The binder, an antibody Fv, covers a patch of loops and helices on its target, a DUF4406 domain-containing protein. The patch takes in a loop near the N-terminus, the helix that follows it, and stretches from farther along the chain, mixing charged side chains with aromatic and aliphatic ones.

Target sequence: MKIYISGQITGLKEKEAKIYFDRAEKMLLEKGYNPVNPMRINPPIKNKSWKDYMIDDLRLLFDCEAIYLIDNWQMSKGARIEYYIAKELGMSIIETIE

Starting binder: VH: QVQLVQSGAEVKKPGASVKVSCKASGYNFNSQSIHWVRQAPGQGLEWMGWIIIIYGEANYAQKVQGRVTMTADTSTSTAYMDLRSLRSDDTAVYYCARPESDTGGYVWGQGTTVTVSS VL: DIVMTQTPLSLSVTPGQPASISCKSSQSLLDDYGFIQLYWYLQKPGQPPQLLIYEASNRGSGVPDRFSGSGSGTDFTLKISRVEAEDVGIYYCMQGPADASTFGQGTKVEIK

Computed backbone of the complex, before any changes:
């Protein structure tokens, strides 16, 4: 099951955000899922706009069966956009890993 | 509404320790880190570090590395900053703060005055 | 660490007149995602700092439109179009891109 990881990046220190995403990826791997970590797959590139990052990340989202919402997701514009798209597409919404 | 309420003023002697508390309300405490910033009398603001609440994982400013421990108690929605081996130049107002949404700006506690004097 | 340098360190302003504060950073404040992580705070007497400007030019919630920020790279400016009595305090710029947040020395704004 291919699961897109969604959460806050903007407004956090990069090291802080990376910990949230890497921990989510690790937990999903341990449960036998196939996580898609956008911070790892689409790392920052000099002069790339936020819009271009969002487009690349949405391409990843469309290839997933589910979305995993990191606890901070509601505070992030990007994550809220991803959530509403996933909801409209009828994807599985995961907030806890059990 | 988001609030960060800190413990009261402390007077300490050199060599002692102080533990400042920061009780959070109005949001999911696990959803954001807590940062600590201090301000010596008549001086500017100095960032001390952060703790990621849900994982208990902290990152400290180099100047205080080795003397500070940041912790959290999720059952009481309270963050703590423990500063050891106090010196007179640790006299300051200590603030807890958390990032606000996408802006990256801080929402601040009211501050805790710590005075270190012999 | 990124060093933040403010000028002037003190500013005495006639009410209703403009004020301008400069902040220079030792490195670019453009982060890896293309955002300028430069913030302005006002610390009123006896209060914690409050956010005025984020991303160099965006006003925080509830901040009057007489406050404006500008700049890019390493050179930033906060302007107050008409200084009012409630604007008295110390203004700080802060950088975000480095792991350690650092602040300018502060600019004390007083009414003369």
């Amino acid at each position: 099951m291919k699961i897109y990881i969604s959460g806050q990046i903007t407004g956090l220190k990069e090291k802080e955000a990376k910990i949230y995403f890497d921990r989510a990826e690790k937990m999903l791997l341990e449960k036998g899922y196939n996580p898609v970590n956008p911070m790892r797959i689409n790392p920052p590139i000099k002069n790339k706009s936020w819009k271009d990052y969002m487009i690349d990340d949405l391409r990843l989202l469309f290839d997933c069966e589910a979305i995993y919402l990191i606890d901070n997701w509601q505070m992030s514009k990007g994550a809220r956009i991803e959530y509403y798209i996933a909801k409209e597409l009828g994807m599985s919404i995961i907030e806890t890993i059990e | 509404q988001v609030q960060l309420v800190q413990s009261g003023a402390e007077v300490k002697k050199p060599g002692a320790s102080v533990k400042v508390s920061c009780k959070a309300s109005g949001y999911n405490f696990n959803s954001q880190s807590i940062h600590w910033v201090r301000q010596a009398p008549g001086q500017g603001l100095e960032w001390m570090g952060w703790i990621i609440i849900i994982y208990g994982e902290a990152n400290y400013a180099q100047k205080v590395q080795g003397r500070v421990t940041m912790t959290a108690d999720t059952s009481t929605s309270t963050a703590y900053m423990d500063l050891r081996s106090l010196r007179s130049d640790d006299t300051a107002v200590y603030y807890c703060a958390r990032p606000e949404s996408d802006t990256g700006g801080y929402v601040w506690g009211q501050g805790t005055t710590v005075t270190v004097s012999s | 660490d990124i060093v933040m340098t403010q000028t002037p360190l003190s500013l005495s302003v006639t009410p209703g007149q403009p004020a301008s504060i400069s902040c220079k950073s030792s490195q670019s404040l453009l982060d890896d995602y293309g955002f300028i992580q430069l913030y302005w705070y006002l610390q009123k007497p006896g209060q914690p700092p409050q956010l005025l400007i984020y991303e160099a030019s965006n006003r925080g919630s509830g901040v009057p439109d007489r406050f404006s920020g500008s700049g890019s790279g390493t050179d930033f400016t906060l302007k107050i179009s008409r200084v009012e009595a409630e604007d008295v305090g110390i203004y700080y710029c802060m950088q975000g891109p480095a792991d350690a947040s650092t602040f300018g020395q502060g600019t004390k704004v007083e009414i003369k």

All structures and outcomes here come from computation, not from experiment. Binder residues carry H: for the heavy chain or L: for the light chain, and target residues have no prefix. Numbering runs sequentially along each chain rather than following an antibody scheme.

## Candidate 1

At the start, H:S31 rests against D71, H:A58 has no steady target contact, and L:D32 lies near the like-charged E14. Are H:S31A, H:A58T and L:D32N together harmful or helpful?

Helpful, the prediction says, and this candidate becomes the current lead. L:N32 hydrogen-bonds to E14 while keeping the aspartate's contact with P44 and its backbone hydrogen bond to Y53. H:A31 still meets D71, and H:D102 gains a backbone hydrogen bond with M75. Relieving repulsion at E14 is a plausible reason, though no swap is tested alone.

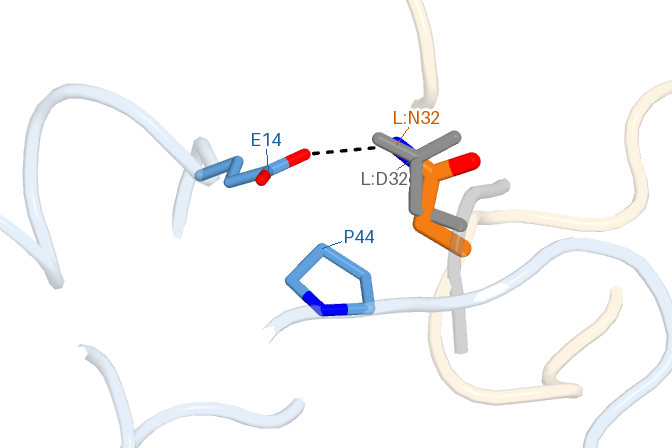
L:D32N beside E14 and P44, with the old side chain in gray, the new one in orange and target residues in blue. In every panel, a dashed line is a polar contact in that particular model; some don't hold up in repeat predictions, and the text doesn't count them.

## Candidate 2

H:Q32 hydrogen-bonds to Q8 and touches M75, H:E57 forms a salt bridge with R23, and H:E100 grazes Q8. Could H:Q32F, H:E57D and H:E100N boost binding?

No, they are predicted to reduce it. H:F32 still touches M75, but its ring cannot replace the hydrogen bond to Q8. H:D57 keeps the salt bridge, while H:D102 loses its bonds to M75, K77 and R80. These missing polar links may explain the decline.

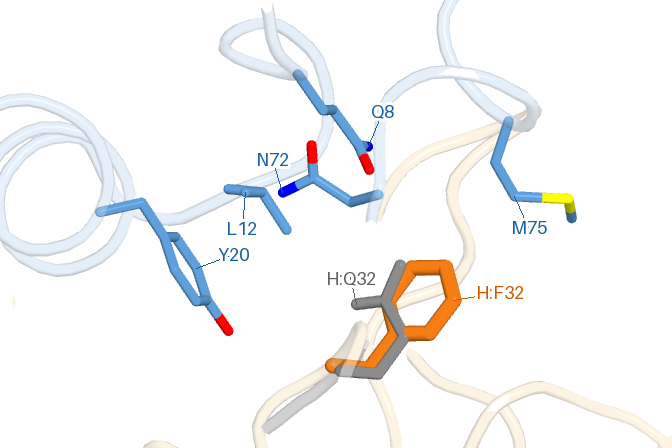
H:Q32F among Q8, L12, Y20, N72 and M75.

## Candidate 3

H:E100 only brushes Q8, and L:A98 hydrogen-bonds to K13 through its backbone. Would H:E100Q with L:A98D be a favorable change?

Yes, it is computed to be favorable, and both swaps join the current lead. H:Q100 brushes Q8 and G11, and L:D98 keeps the backbone bond. L:D99 now meets K15, although H:D102 loses its salt bridge with R80. Extra negative charge may suit the region around K13 and K15, but the contacts give no clear explanation.

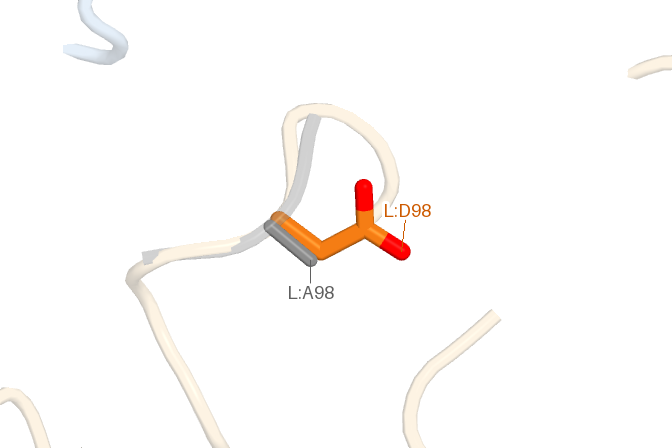
L:A98D, with no target residue close enough to be drawn.

## Candidate 4

H:Y55 lies against Y20 and R23, and L:D99 against K15. If we introduce H:Y55H and L:D99G, does binding go down?

Yes, predicted binding drops sharply. The binder cannot be placed reliably on the target, so its new contacts are unknown. Histidine offers less packing surface than tyrosine, and glycine removes a side chain while loosening CDR-L3. Either could be responsible.

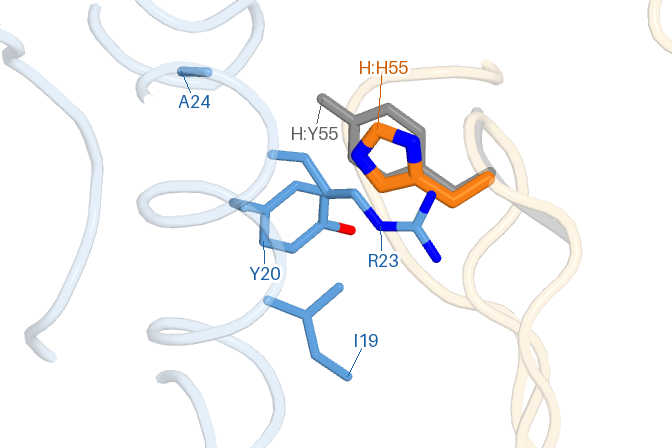
H:Y55H near I19, Y20, R23 and A24.

## Candidate 5

H:E57 pairs with R23 and touches I19, H:P99 sits against L12, and H:Y106 grazes K13. Does a variant with H:E57R, H:P99L and H:Y106F bind more tightly than the current lead?

No, binding is expected to be far weaker, and no trustworthy arrangement of the complex emerges. Arginine would put a positive charge beside R23, turning attraction into repulsion. Losing the proline could also reshape CDR-H3, so the charge reversal is only one suspect.

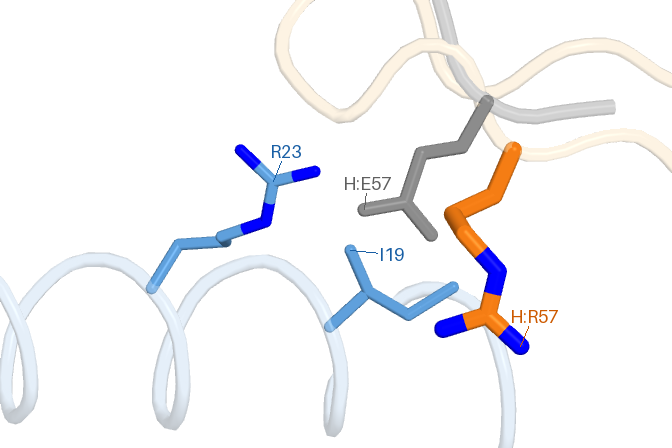
H:E57R laid onto the earlier design's pose, beside I19 and R23.

## Candidate 6

H:N30 makes only slight contact with D71, while the H:Y55 ring covers Y20 and R23. Is the pair H:N30V and H:Y55D harmful or helpful?

Very harmful, by prediction, and the binder's position is too uncertain to read contacts. Aspartate might look like a partner for R23, but it gives up the aromatic surface. Both replacements of H:Y55 accompany large losses, which suggests that the tyrosine matters, though each comes with a second swap.

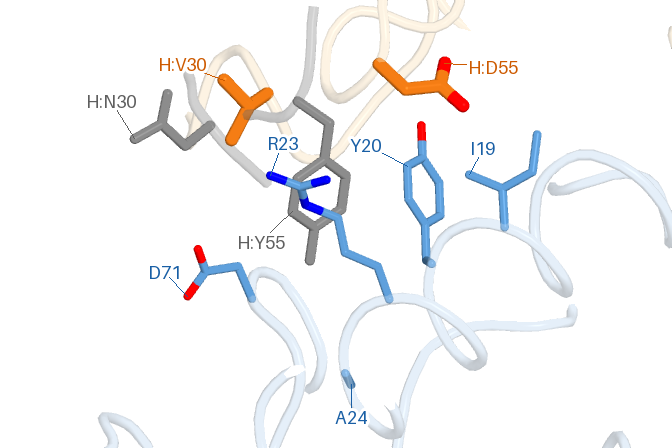
H:Y55D and H:N30V, shown with I19, Y20, R23, A24 and D71.

## Candidate 7

H:Y106 just reaches K13, and L:Y33 nestles against I9, P44 and Y53. Could H:Y106R and L:Y33F strengthen binding?

No, modelled binding weakens. L:F33 keeps those contacts and adds E14 and M39, while H:R106 has no steady partner. H:Q32 loses its hydrogen bond to Q8, but other heavy-chain residues gain polar links to Q8, Y20 and R80. This mixed picture does not explain the loss.

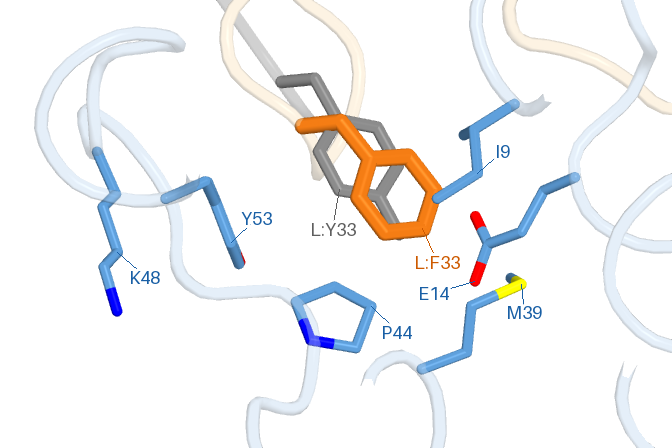
L:Y33F among I9, E14, M39, P44, K48 and Y53.

## Candidate 8

In CDR-H3, H:D102 fits against S76 and K77 and hydrogen-bonds to the backbones of M75 and K77. Is H:D102Q alone a favorable swap?

No, it is predicted to be unfavorable. H:Q102 merely grazes M75, and both hydrogen bonds are gone. Exposed backbone NH groups at the start of a helix often welcome a carboxylate, and K77 appears to offer such a site. The longer, neutral glutamine probably suits it less well.

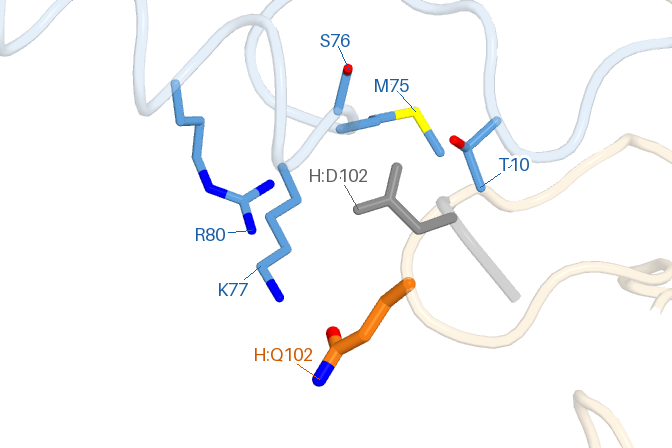
H:D102Q near T10, M75, S76, K77 and R80.

## Candidate 9

H:S101 touches M75, H:Y106 brushes K13, and L:N32 hydrogen-bonds to E14. If we make H:S101D, H:Y106R and L:N32R, does binding fall?

No, it holds about steady in the prediction, and the current lead stays. L:R32 forms a salt bridge with E14, but H:R106 brings a like charge close to K13. H:D101 makes only glancing contacts, and H:D102 loses its hold on M75 and S76. Gains and losses may cancel.

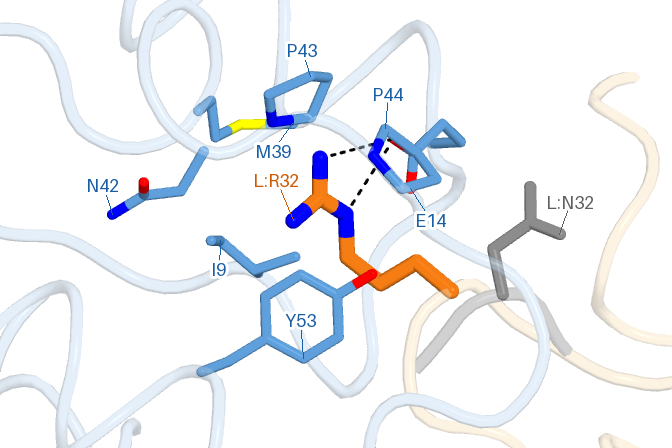
L:N32R with nearby target residues, including E14, P44 and Y53.

## Candidate 10

In CDR-L1, L:F35 leans on T10 and the target's W50. Does the L:F35H variant bind more tightly than the current lead?

No, computed binding is essentially unchanged, and the swap is not kept. L:H35 preserves both contacts and adds a hydrogen bond to T10. That bond may only repay the cost of drawing a more polar ring out of water.

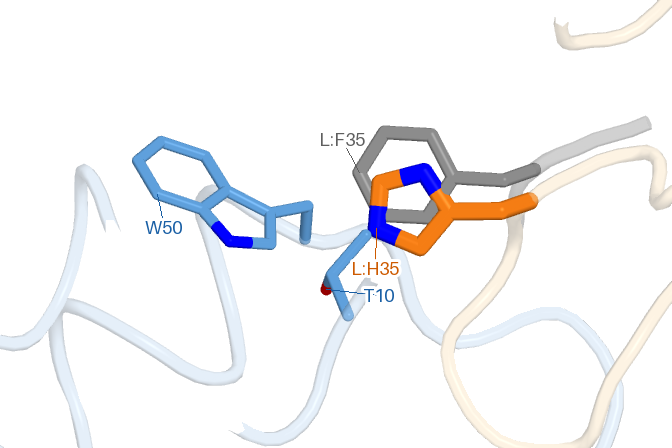
L:F35H beside the target's T10 and W50.

## Candidate 11

H:Y27 has no steady contact in the current lead, whereas H:W50 spans K15, E16 and I19. Do H:Y27W and H:W50L harm or help?

They are predicted to do great harm, leaving no reliable picture of the bound state. Leucine probably cannot cover the helix as the broad tryptophan ring does, although added bulk at H:27 could also contribute.

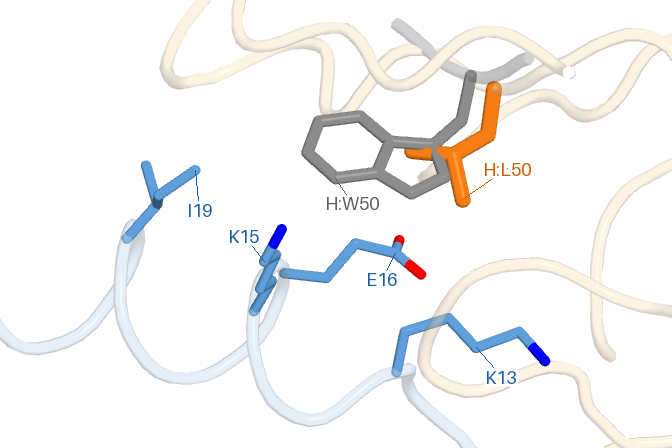
H:W50L laid onto the earlier design's pose, with K13, K15, E16 and I19.

## Candidate 12

H:D102 holds the stretch from M75 to K77, L:N32 bonds to E14 and Y53, and L:Y33 lies against I9, P44 and Y53. Could H:D102Q, L:N32F and L:Y33Q improve binding?

No, they are expected to reduce it. H:Q102 loses steady contact, and L:F32 touches I9, E14 and P44 without either hydrogen bond. L:Q33 keeps I9 and bonds to T10 but leaves P44 and Y53, while L:F35 loses T10. Since H:D102Q is unfavorable alone, the effect of the light-chain swaps is unclear.

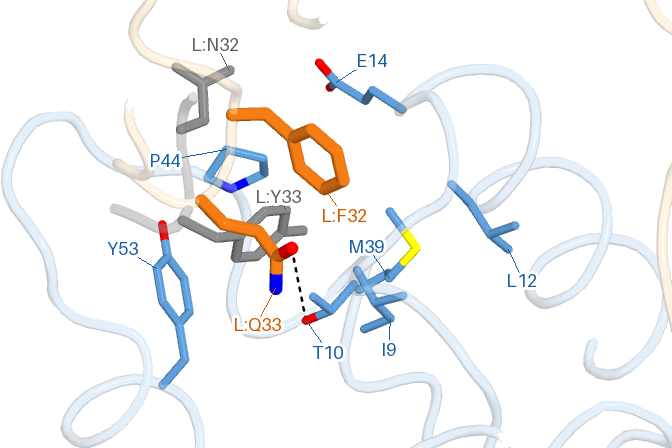
L:N32F and L:Y33Q among I9, T10, L12, E14, M39, P44 and Y53.

## Candidate 13

H:D102 bonds to M75 and K77, L:F35 meets the target's T10 and W50, and the backbone of L:G96 bonds to K13. Would H:D102L, L:F35S and L:G96Y favor binding?

No, the prediction is strongly unfavorable. Neither H:L102 nor L:S35 keeps a steady contact, and H:W50 loses E16. L:Y96 retains its bond, rests against K13 and adds a hydrogen bond to the G11 backbone, while L:D99 gains a salt bridge with K15. These additions apparently cannot make up for the lost carboxylate and ring.

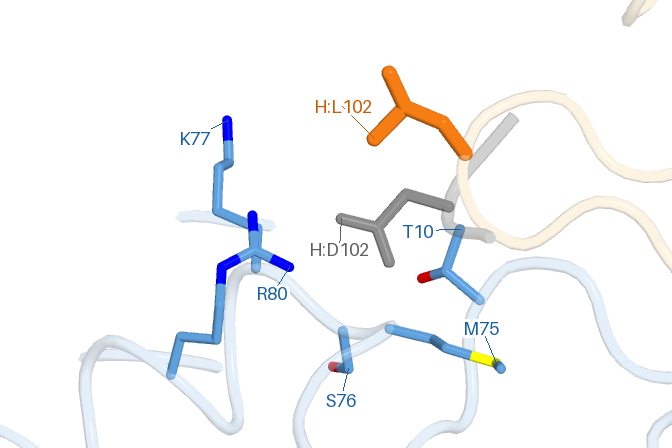
H:D102L near T10, M75, S76, K77 and R80.

## Candidate 14

H:N30 grazes D71, H:A31 sits against it, and H:Q100 lightly touches Q8 and G11. If we introduce H:N30Y, H:A31Y and H:Q100T, does binding go down?

Yes, modelled binding falls steeply. H:Y30 has no steady contact, H:Y31 still meets D71, and H:T100 brushes Q8. Such small contact changes do not account for the drop. Two bulky rings might strain CDR-H1, but that is a guess.

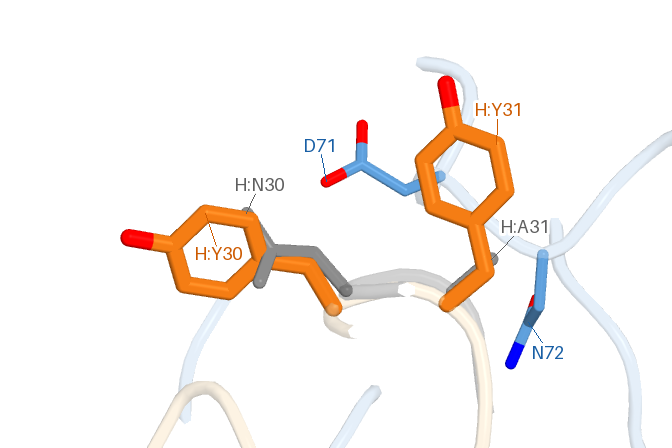
H:A31Y and H:N30Y beside D71 and N72.

## Candidate 15

H:S101 rests against M75 from within CDR-H3. Does the H:S101G variant bind more tightly than the current lead?

Yes, it is predicted to bind more tightly and becomes the current lead. H:G101 lightly touches Q8, T10, G11 and M75, and H:Y27 now settles against M75. This swap stands alone, so it earns the credit. Glycine's small size and backbone freedom may let the loop fit more comfortably.

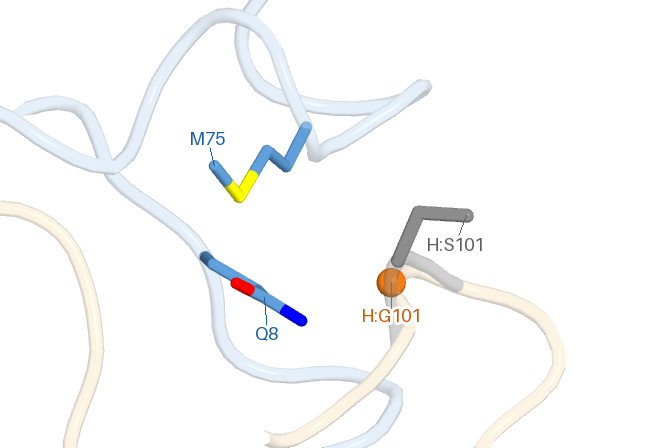
H:S101G near Q8 and M75.

## Candidate 16

H:D102 lies against S76 and K77 and bonds to the K77 backbone, while L:A56 has no steady contact. Are H:D102E and L:A56V harmful or helpful?

Neither, according to the prediction, so they are not carried forward. H:E102 keeps the K77 bond and gains a salt bridge with R80 but gives up the close packing, and L:V56 finds no partner. H:Y27 loses M75, and H:H35 loses a hydrogen bond to E16. Compared with glutamine and leucine, glutamate suggests that charge matters more than length at H:102.

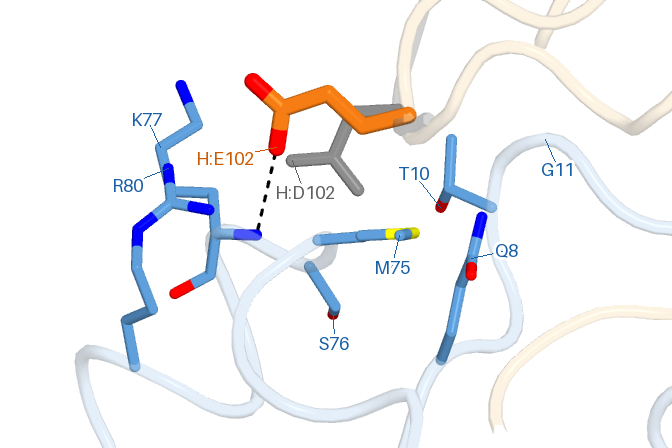
H:D102E with nearby target residues, including M75, S76, K77 and R80.

## The resulting design

Candidate 15 is the best overall, with predicted binding far better than that of the starting binder. It carries H:S31A, H:A58T, H:E100Q, H:S101G, L:D32N and L:A98D.

Final binder: VH: QVQLVQSGAEVKKPGASVKVSCKASGYNFNAQSIHWVRQAPGQGLEWMGWIIIIYGETNYAQKVQGRVTMTADTSTSTAYMDLRSLRSDDTAVYYCARPQGDTGGYVWGQGTTVTVSS VL: DIVMTQTPLSLSVTPGQPASISCKSSQSLLDNYGFIQLYWYLQKPGQPPQLLIYEASNRGSGVPDRFSGSGSGTDFTLKISRVEAEDVGIYYCMQGPDDASTFGQGTKVEIK

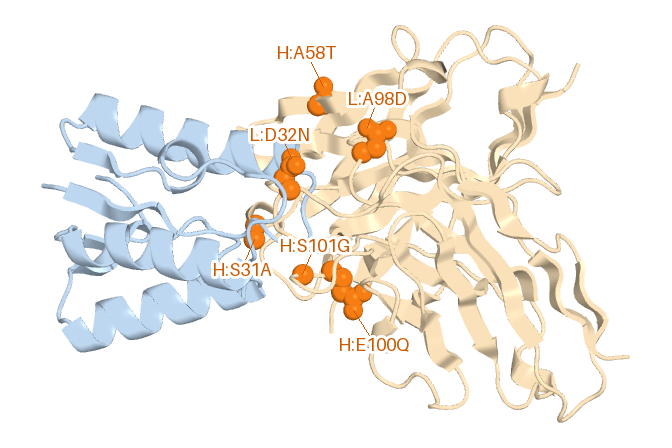
The whole final complex, with the target in pale blue, the binder in pale orange and side chains that differ from the start as orange spheres.

## What this target wants

Along the helix from K15 to R23, the predictions favor broad packing surfaces at H:W50, H:I52 and H:Y55, hydrogen bonds from H:S33 and H:H35 to E16, and an acid at H:57 facing R23. Near Q8 and the stretch from M75 to K77, they favor a hydrogen-bonding side chain such as H:Q32, glycine at H:101 and a carboxylate at H:102. The last two preferences have the clearest support, because single swaps test them.

On the light chain, the predictions favor a neutral polar or positive partner for E14 at L:32 and an aromatic ring at L:33, and they accept phenylalanine or histidine at L:35. CDR-L3 holds K13 through the backbones of L:G96 and L:D98 and a hydrogen bond from L:S101.

They argue against removing the acid at H:102. More tentatively, since those swaps come in groups, they also disfavor shrinking the rings at H:50 and H:55, placing like charges beside E14 or R23, and crowding CDR-H1 with bulky side chains. An added hydrogen bond or salt bridge need not improve predicted binding, especially when existing contacts are lost along the way.